Scientist: The target is large ribosomal subunit protein eL18 from Candidatus Altarchaeota.

Target sequence: MRTHYAEDVNRLQLIEELKKTAKEKNAAVWGKIADELSRTRKKRRCVNVWKINKFTQKGDVVLIPGKVLGDGILDHKVEVAAFKFTENAKEKIKDYGGEIISIPELLKKNPEGSNIKIIS

Starting nanobody binder: QVQLQESGGGLVQPGGSLRLSCAASGDTSGPFLYGWYRQSPGKQRELVATISFGGIKYHVYSVKGRFTISRENAKNAWYLQMNSLKPEDTGVYYCHASYDFDDESWGQGTQVTVSS

The predicted pose of the binder on its target:
Amino acid sequence: MRTHYAEDVNRLQLIEELKKTAKEKNAAVWGKIADELSRTRKKRRCVNVWKINKFTQKGDVVLIPGKVLGDGILDHKVEVAAFKFTENAKEKIKDYGGEIISIPELLKKNPEGSNIKIIS
Amino acid sequence: QVQLQESGGGLVQPGGSLRLSCAASGDTSGPFLYGWYRQSPGKQRELVATISFGGIKYHVYSVKGRFTISRENAKNAWYLQMNSLKPEDTGVYYCHASYDFDDESWGQGTQVTVSS
Repeated sequence: MRTHYAEDVNRLQLIEELKKTAKEKNAAVWGKIADELSRTRKKRRCVNVWKINKFTQKGDVVLIPGKVLGDGILDHKVEVAAFKFTENAKEKIKDYGGEIISIPELLKKNPEGSNIKIIS
Repeated sequence: QVQLQESGGGLVQPGGSLRLSCAASGDTSGPFLYGWYRQSPGKQRELVATISFGGIKYHVYSVKGRFTISRENAKNAWYLQMNSLKPEDTGVYYCHASYDFDDESWGQGTQVTVSS
């Protein structure tokens, strides 16, 4: 469960890391994610697994600036990063050998931001 | 699943220094954010300082210039160097690690007492 200290500090520090990396690596993807985190007050984007299925191929790494929901079919292996997942979405991603990765971990693993699809 | 253990607390005179250490165990990947918090008697737990996995530091205004957060790159360890200590710095200090928006760990706390 999340800490009760300022959730704003977690979010602000991640935003700063994303902006720093976007500039250092000339990686626009991280700048886009930083912008989405800055707007979390209004409405969080939701993406169902059927949309991931439609716009990805086996082996893709996909980044969703929002919450992944479990509606529909996902029938191939993908590595998915997002702000949040429902349990059903997690199960469907793993059913075909896919994996869930946190945005901080993806940033650490691929700071260049290469070969990442953004779905929103 | 991740366990954090603080050390380095104690009794010190005003103007003195202490260095707090936090060691993490059970971690297969490092946190994205490393932190120190404190709780003074009768008050809520408050943030003191953070350092990100990329080295970006933040210190609250009341400790800026006196406290410095740091960490070792390859270790699951981070530190709080506390200089020019004041009686108002007295409290229980907790280390904190955040791995994702909803995945975090806290230490059990170490007492820091600044008094004559």

All structures and binding effects here are computed estimates, untested by experiment.

The binder's Phe32, in CDR1, rests against the target's Leu14 and Pro104. Does Phe32Leu reduce the predicted affinity?

Colleague: Yes, sharply, so the starting design remains the current lead. No reliable bound arrangement emerges. Leucine may be too small to replace the ring on this hydrophobic patch.

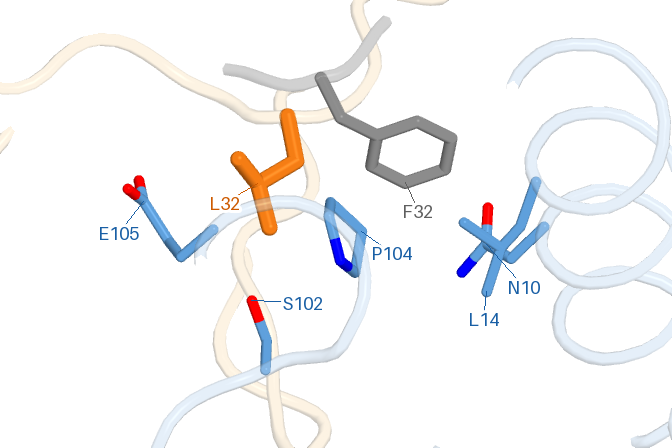
Phe32Leu, with the old side chain gray, the new one orange, and target residues including Leu14 and Pro104 blue. Throughout, dashed lines are the polar contacts of just the one model drawn; the description keeps to bonds found in a majority of the models.

Scientist: In CDR3, Phe101 touches the target's Leu14. What's the likely effect of Phe101Leu?

Colleague: A predicted gain in binding, making this the current lead. Leu101 reaches the target's Arg11, Leu37 and Phe83 as well as Leu14, so a branched side chain seems to fit better than a flat ring. Elsewhere, the binder's Glu104 gains a hydrogen bond to target Asn10, while CDR2 loses some contacts.

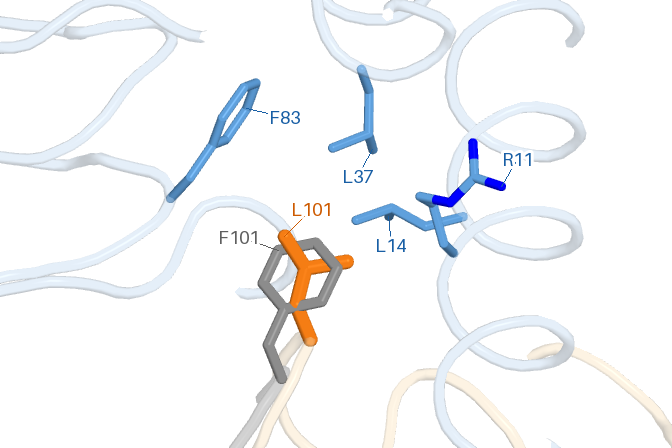
Phe101Leu beside target Arg11, Leu14, Leu37 and Phe83.

Scientist: The binder's Ser98 hydrogen-bonds to target Asn10, and its Asp100 touches target Ser102. Are Ser98Arg and Asp100Glu together bad news for binding?

Colleague: Yes, very bad news in the prediction, and neither is kept. The design has no dependable placement on the target. The longer side chains may crowd CDR3, but their effects can't be separated.

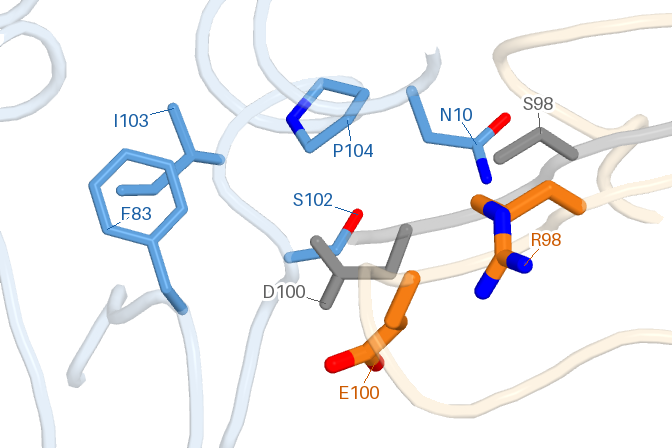
Ser98Arg and Asp100Glu near target Asn10, Phe83, Ser102 and Pro104.

Scientist: The binder's Ser29 hydrogen-bonds to target Glu105, and its Gly54 backbone to target Lys20. Is Ser29Arg with Gly54Tyr a downgrade from the current lead?

Colleague: Yes, a predicted downgrade, so both are dropped. Tyr54 lies against target Glu17, but Arg29 only grazes target Glu105 and Lys108, and both original hydrogen bonds disappear. The added bulk probably fails to repay those losses.

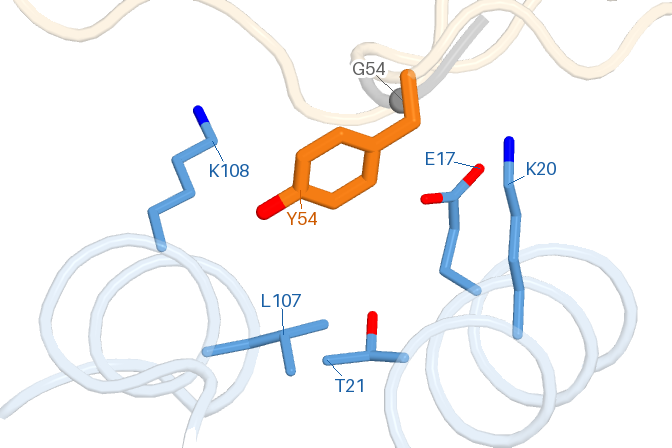
Gly54Tyr near target Glu17, Lys20 and Leu107.

Scientist: Besides that Gly54 bond, the binder has Ile56 against target Glu16, Glu17 and Lys20, and Glu104 bonded to target Asn10. How would you describe the combined impact of Gly54Ser, Ile56Phe and Glu104Phe?

Colleague: Positive, by prediction, and this becomes the current lead. Ser54 hydrogen-bonds to target Glu17, Phe104 covers target Ala6 and Glu7, and Phe56 makes only glancing contact. Backbone hydrogen bonds also form from binder Leu47 to target Tyr5 and from binder Leu101 to target Asn10. Together, these gains plausibly outweigh the packing lost at position 56.

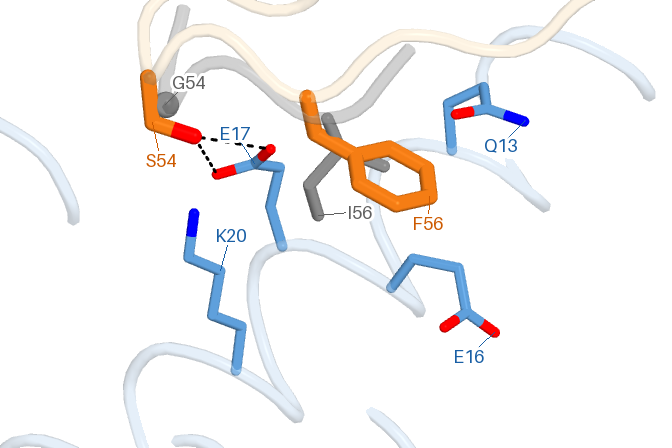
Gly54Ser and Ile56Phe beside target Gln13, Glu16, Glu17 and Lys20.

Scientist: The binder's Ser52 touches and hydrogen-bonds to target Glu17, while its Phe56 skims target Gln13 and Glu17. Do Ser52Thr and Phe56Leu reduce affinity?

Colleague: No, they raise the predicted affinity, and both join the current lead. Thr52 keeps the hydrogen bond, Leu56 settles against target Glu16 and Lys20, and the binder's Ser54 backbone bonds to that lysine. Leucine may suit the carbon stems of these charged helix residues better than a ring, though either substitution could supply the gain.

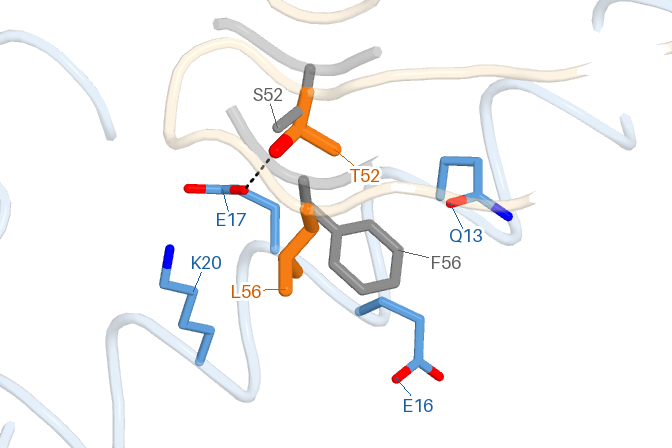
Ser52Thr and Phe56Leu beside target Gln13, Glu16, Glu17 and Lys20.

Scientist: In CDR2, Phe53 lies against target Glu17, Leu107 and Lys108. What's the likely effect of Phe53Tyr?

Colleague: No real change in predicted binding, so Phe53 stays. Tyrosine adds a hydrogen bond to target Glu17 but gives up contact with Leu107. The polar gain and hydrophobic loss may roughly cancel.

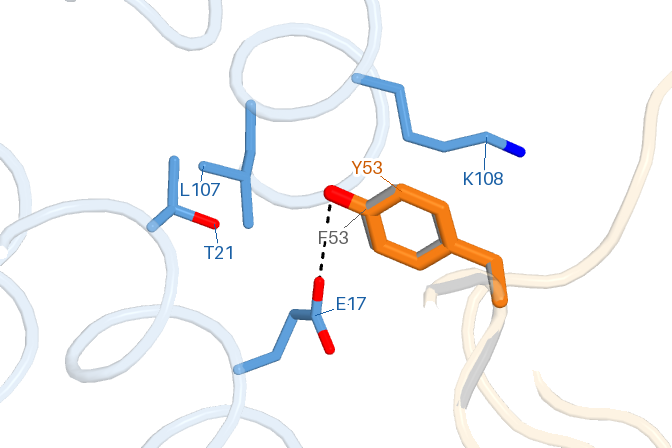
Phe53Tyr among target Glu17, Thr21, Leu107 and Lys108.

Scientist: Back at the binder's Ser98, which hydrogen-bonds to target Asn10, is Ser98Thr bad news for binding?

Colleague: Yes, it's predicted to be, and serine stays. Threonine keeps the bond and adds packing against target Asn10, but the binder's Phe32 loses contact with that asparagine, and its Leu101 loses the backbone bond to it. The extra methyl group seems to displace its neighbors.

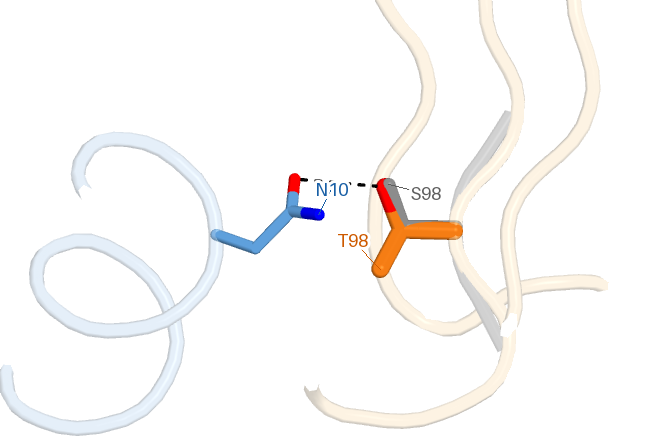
Ser98Thr beside target Asn10.

Scientist: The binder's Phe32 touches target Asn10, Leu14 and Pro104, and its Ser98 bonds to the same asparagine. Should Phe32Tyr with Ser98His count as a downgrade?

Colleague: Yes, a large predicted downgrade, and the current lead stands. Both new residues hydrogen-bond to target Asn10, yet the binder's framework residues Tyr37 and Leu47 lose their hold on target Tyr5. Accommodating the larger side chains may shift the whole binder.

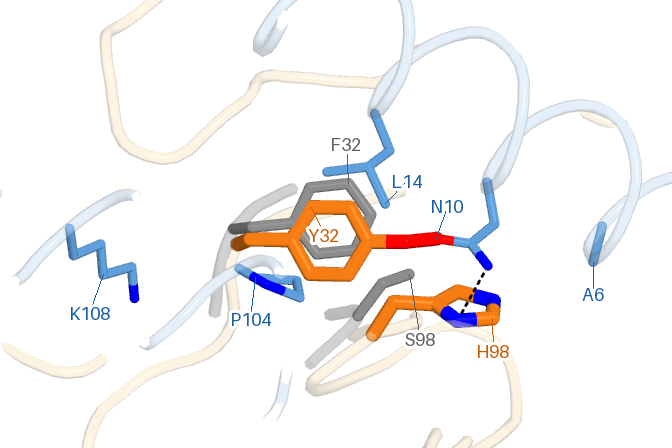
Phe32Tyr and Ser98His near target Asn10, Leu14 and Pro104.

Scientist: The binder's Thr52 bonds to target Glu17, and its Phe53 touches target Glu17, Leu107 and Lys108. How would you describe the impact of Thr52Glu with Phe53Tyr?

Colleague: Strongly negative in the prediction, so neither is kept. No convincing complex emerges. Since Phe53Tyr alone is about neutral, suspicion falls on Glu52, whose negative charge would likely repel target Glu17.

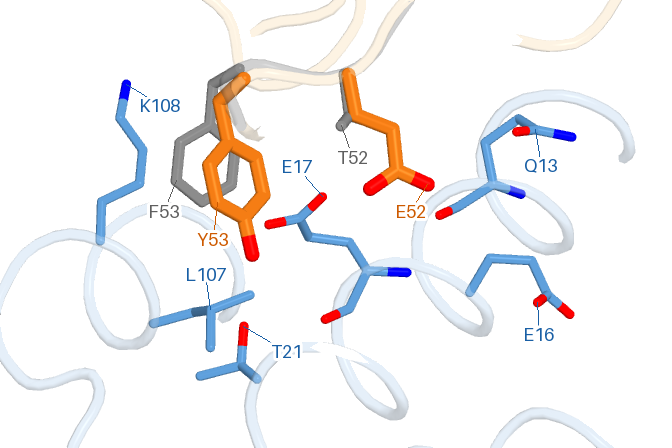
Thr52Glu and Phe53Tyr, overlaid on the earlier design's pose, near target Glu16, Glu17, Leu107 and Lys108.

Scientist: In CDR2, Tyr58 brushes target Gln13, and in CDR3, Asp100 now rests on target Pro104. Do Tyr58Trp and Asp100Leu reduce affinity?

Colleague: Yes, predicted affinity falls steeply, and both are dropped. Trp58 reaches target Tyr5 and Val9, while Leu100 sits on target Ser102. The binder loses backbone hydrogen bonds to target Tyr5 and Lys20, suggesting that the new packing disturbs the existing fit.

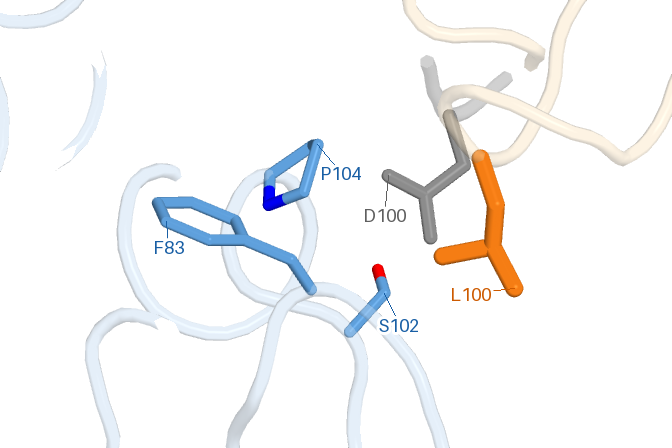
Asp100Leu beside target Phe83, Ser102 and Pro104.

Scientist: The binder's Leu33 touches target Asn10 and Gln13, its Thr52 bonds to target Glu17, and its Asp100 meets target Pro104. What's the likely effect of Leu33Arg, Thr52Tyr and Asp100Asn?

Colleague: A large predicted loss in binding, leaving the current lead unchanged. The binder's position is too uncertain to read contacts from. Arginine and tyrosine may be too bulky against the target helix, but no single substitution can be blamed.

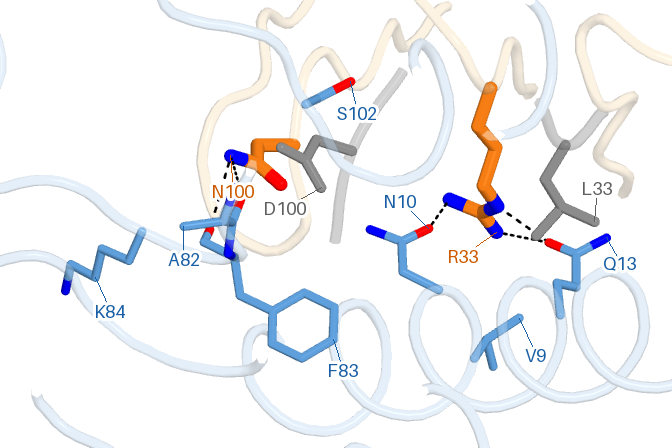
Leu33Arg and Asp100Asn near target Asn10, Gln13, Phe83 and Ser102.

Scientist: The binder's Phe104 covers target Ala6 and Glu7. Is Phe104Glu, which restores the starting residue, bad news?

Colleague: Yes, modeled binding weakens, so Phe104 stays. Glutamate regains its hydrogen bond to target Asn10, but the backbone bonds from binder Leu47 and Leu101 vanish. This isolates a contribution from the ring, which probably helps seat the binder and avoids another negative charge near target Glu7.

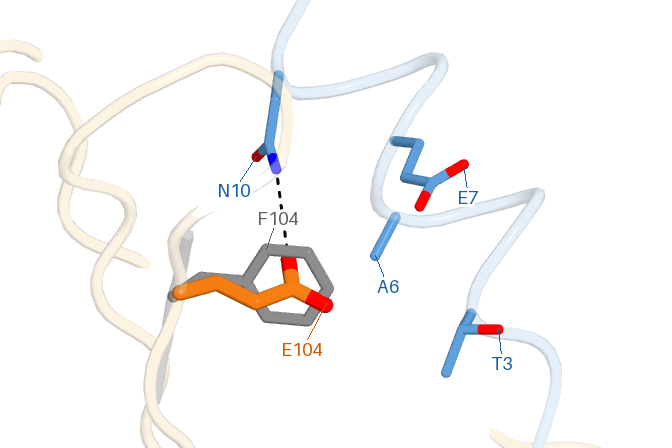
Phe104Glu beside target Thr3, Ala6, Glu7 and Asn10.

Scientist: In CDR3, His96 grazes target Ala6 and Asn10, and Ser98 bonds to that asparagine. So does the backbone of Leu101, which nestles among target Asn10, Arg11, Leu14 and Phe83. Is a design with His96Leu, Ser98His and Leu101His a downgrade?

Colleague: Yes, a severe predicted downgrade, and none is kept. Leu96 only skims target Ala6, His98 touches target Ala6 and Asn10, and His101 lies against target Phe83 and Lys84. Losing those hydrogen bonds to Asn10 along with the leucine's hydrophobic fit is a plausible cause.

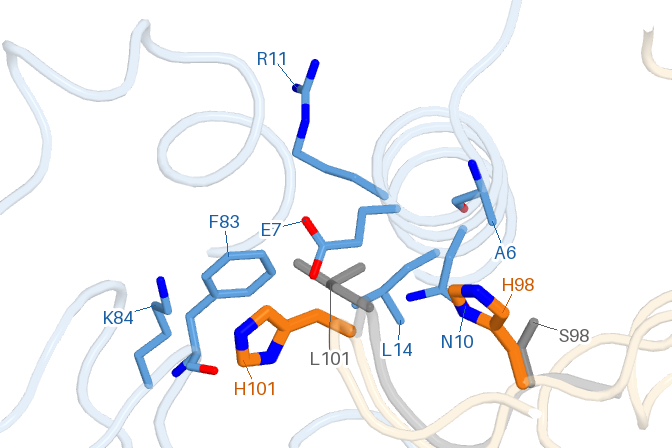
Ser98His and Leu101His near target Ala6, Asn10, Leu14, Phe83 and Lys84.

Scientist: The binder's Ser29 brushes target Lys108, its Thr50 brushes target Val9 and Gln13, and its Phe53 rests on target Glu17, Leu107 and Lys108. How would you describe the impact of Ser29Arg, Thr50Ala and Phe53Ser?

Colleague: Strongly negative, by prediction, so the current lead holds. No trustworthy binding mode appears. Removing the Phe53 ring sacrifices substantial packing and could explain this, though the other substitutions may contribute.

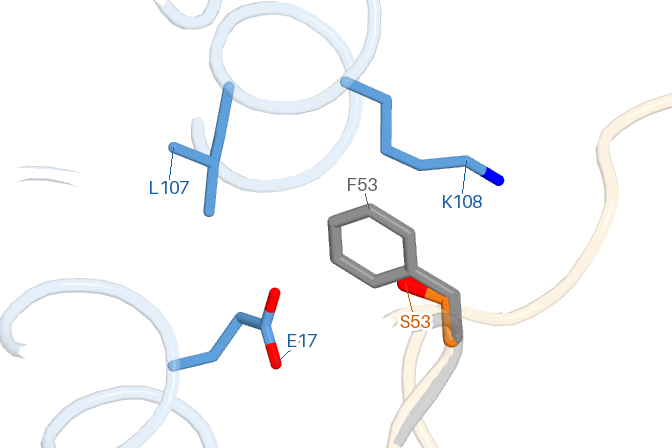
Phe53Ser, overlaid on the earlier design's pose, beside target Glu17, Leu107 and Lys108.

Scientist: With the binder's Asp100 resting on target Pro104, does Asp100Ile alone reduce affinity?

Colleague: Yes, the predicted drop is large, and aspartate stays. Ile100 touches target Ser102 instead, and binder Tyr37 picks up target Met1. Those modest contact changes don't explain so large a loss.

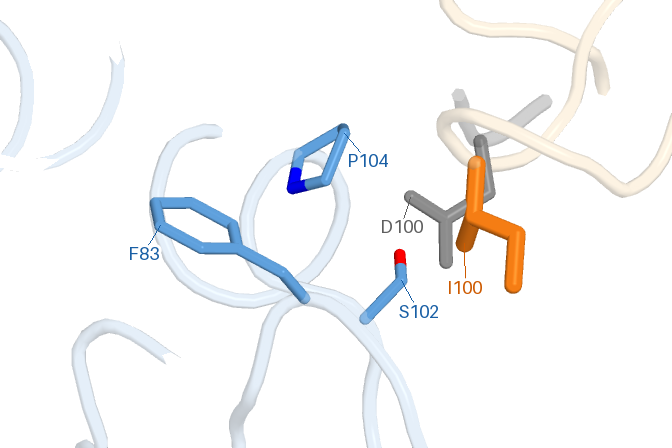
Asp100Ile beside target Phe83, Ser102 and Pro104.

Scientist: Which design comes out best overall?

Colleague: The one carrying Ser52Thr, Gly54Ser, Ile56Leu, Phe101Leu and Glu104Phe. It is predicted to bind far better than the start, with a confidently modeled interface.

Final sequence: QVQLQESGGGLVQPGGSLRLSCAASGDTSGPFLYGWYRQSPGKQRELVATITFSGLKYHVYSVKGRFTISRENAKNAWYLQMNSLKPEDTGVYYCHASYDLDDFSWGQGTQVTVSS

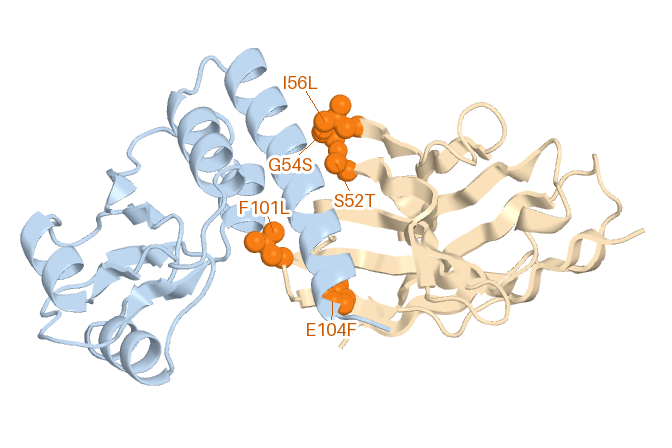
The whole final complex, with the target pale blue, the binder pale orange, and side chains that differ from the start as orange spheres.

Scientist: What does this target want from a binder?

Colleague: The predictions favor small hydrogen-bonding side chains surrounded by well-fitted hydrophobic ones. On the binder, that means Ser98 facing target Asn10, and Thr52 and Ser54 facing target Glu17. Aromatic rings suit binder position 32 against target Leu14 and Pro104, position 53 against target Leu107 and Lys108, and position 104 against target Ala6 and Glu7. Leucine suits position 101, by target Arg11, Leu14 and Phe83, and appears to suit position 56, along target Glu16 and Lys20.

They also favor keeping the binder's Asp100 and the backbone hydrogen bonds from its Leu47 and Leu101. They argue against enlarging binder Ser98, swapping its Phe32 for leucine, or placing glutamate at position 52 or 104 near the target's acidic residues. In these models, a new contact is a poor bargain when it loosens the hold on the target's Tyr5 and Asn10.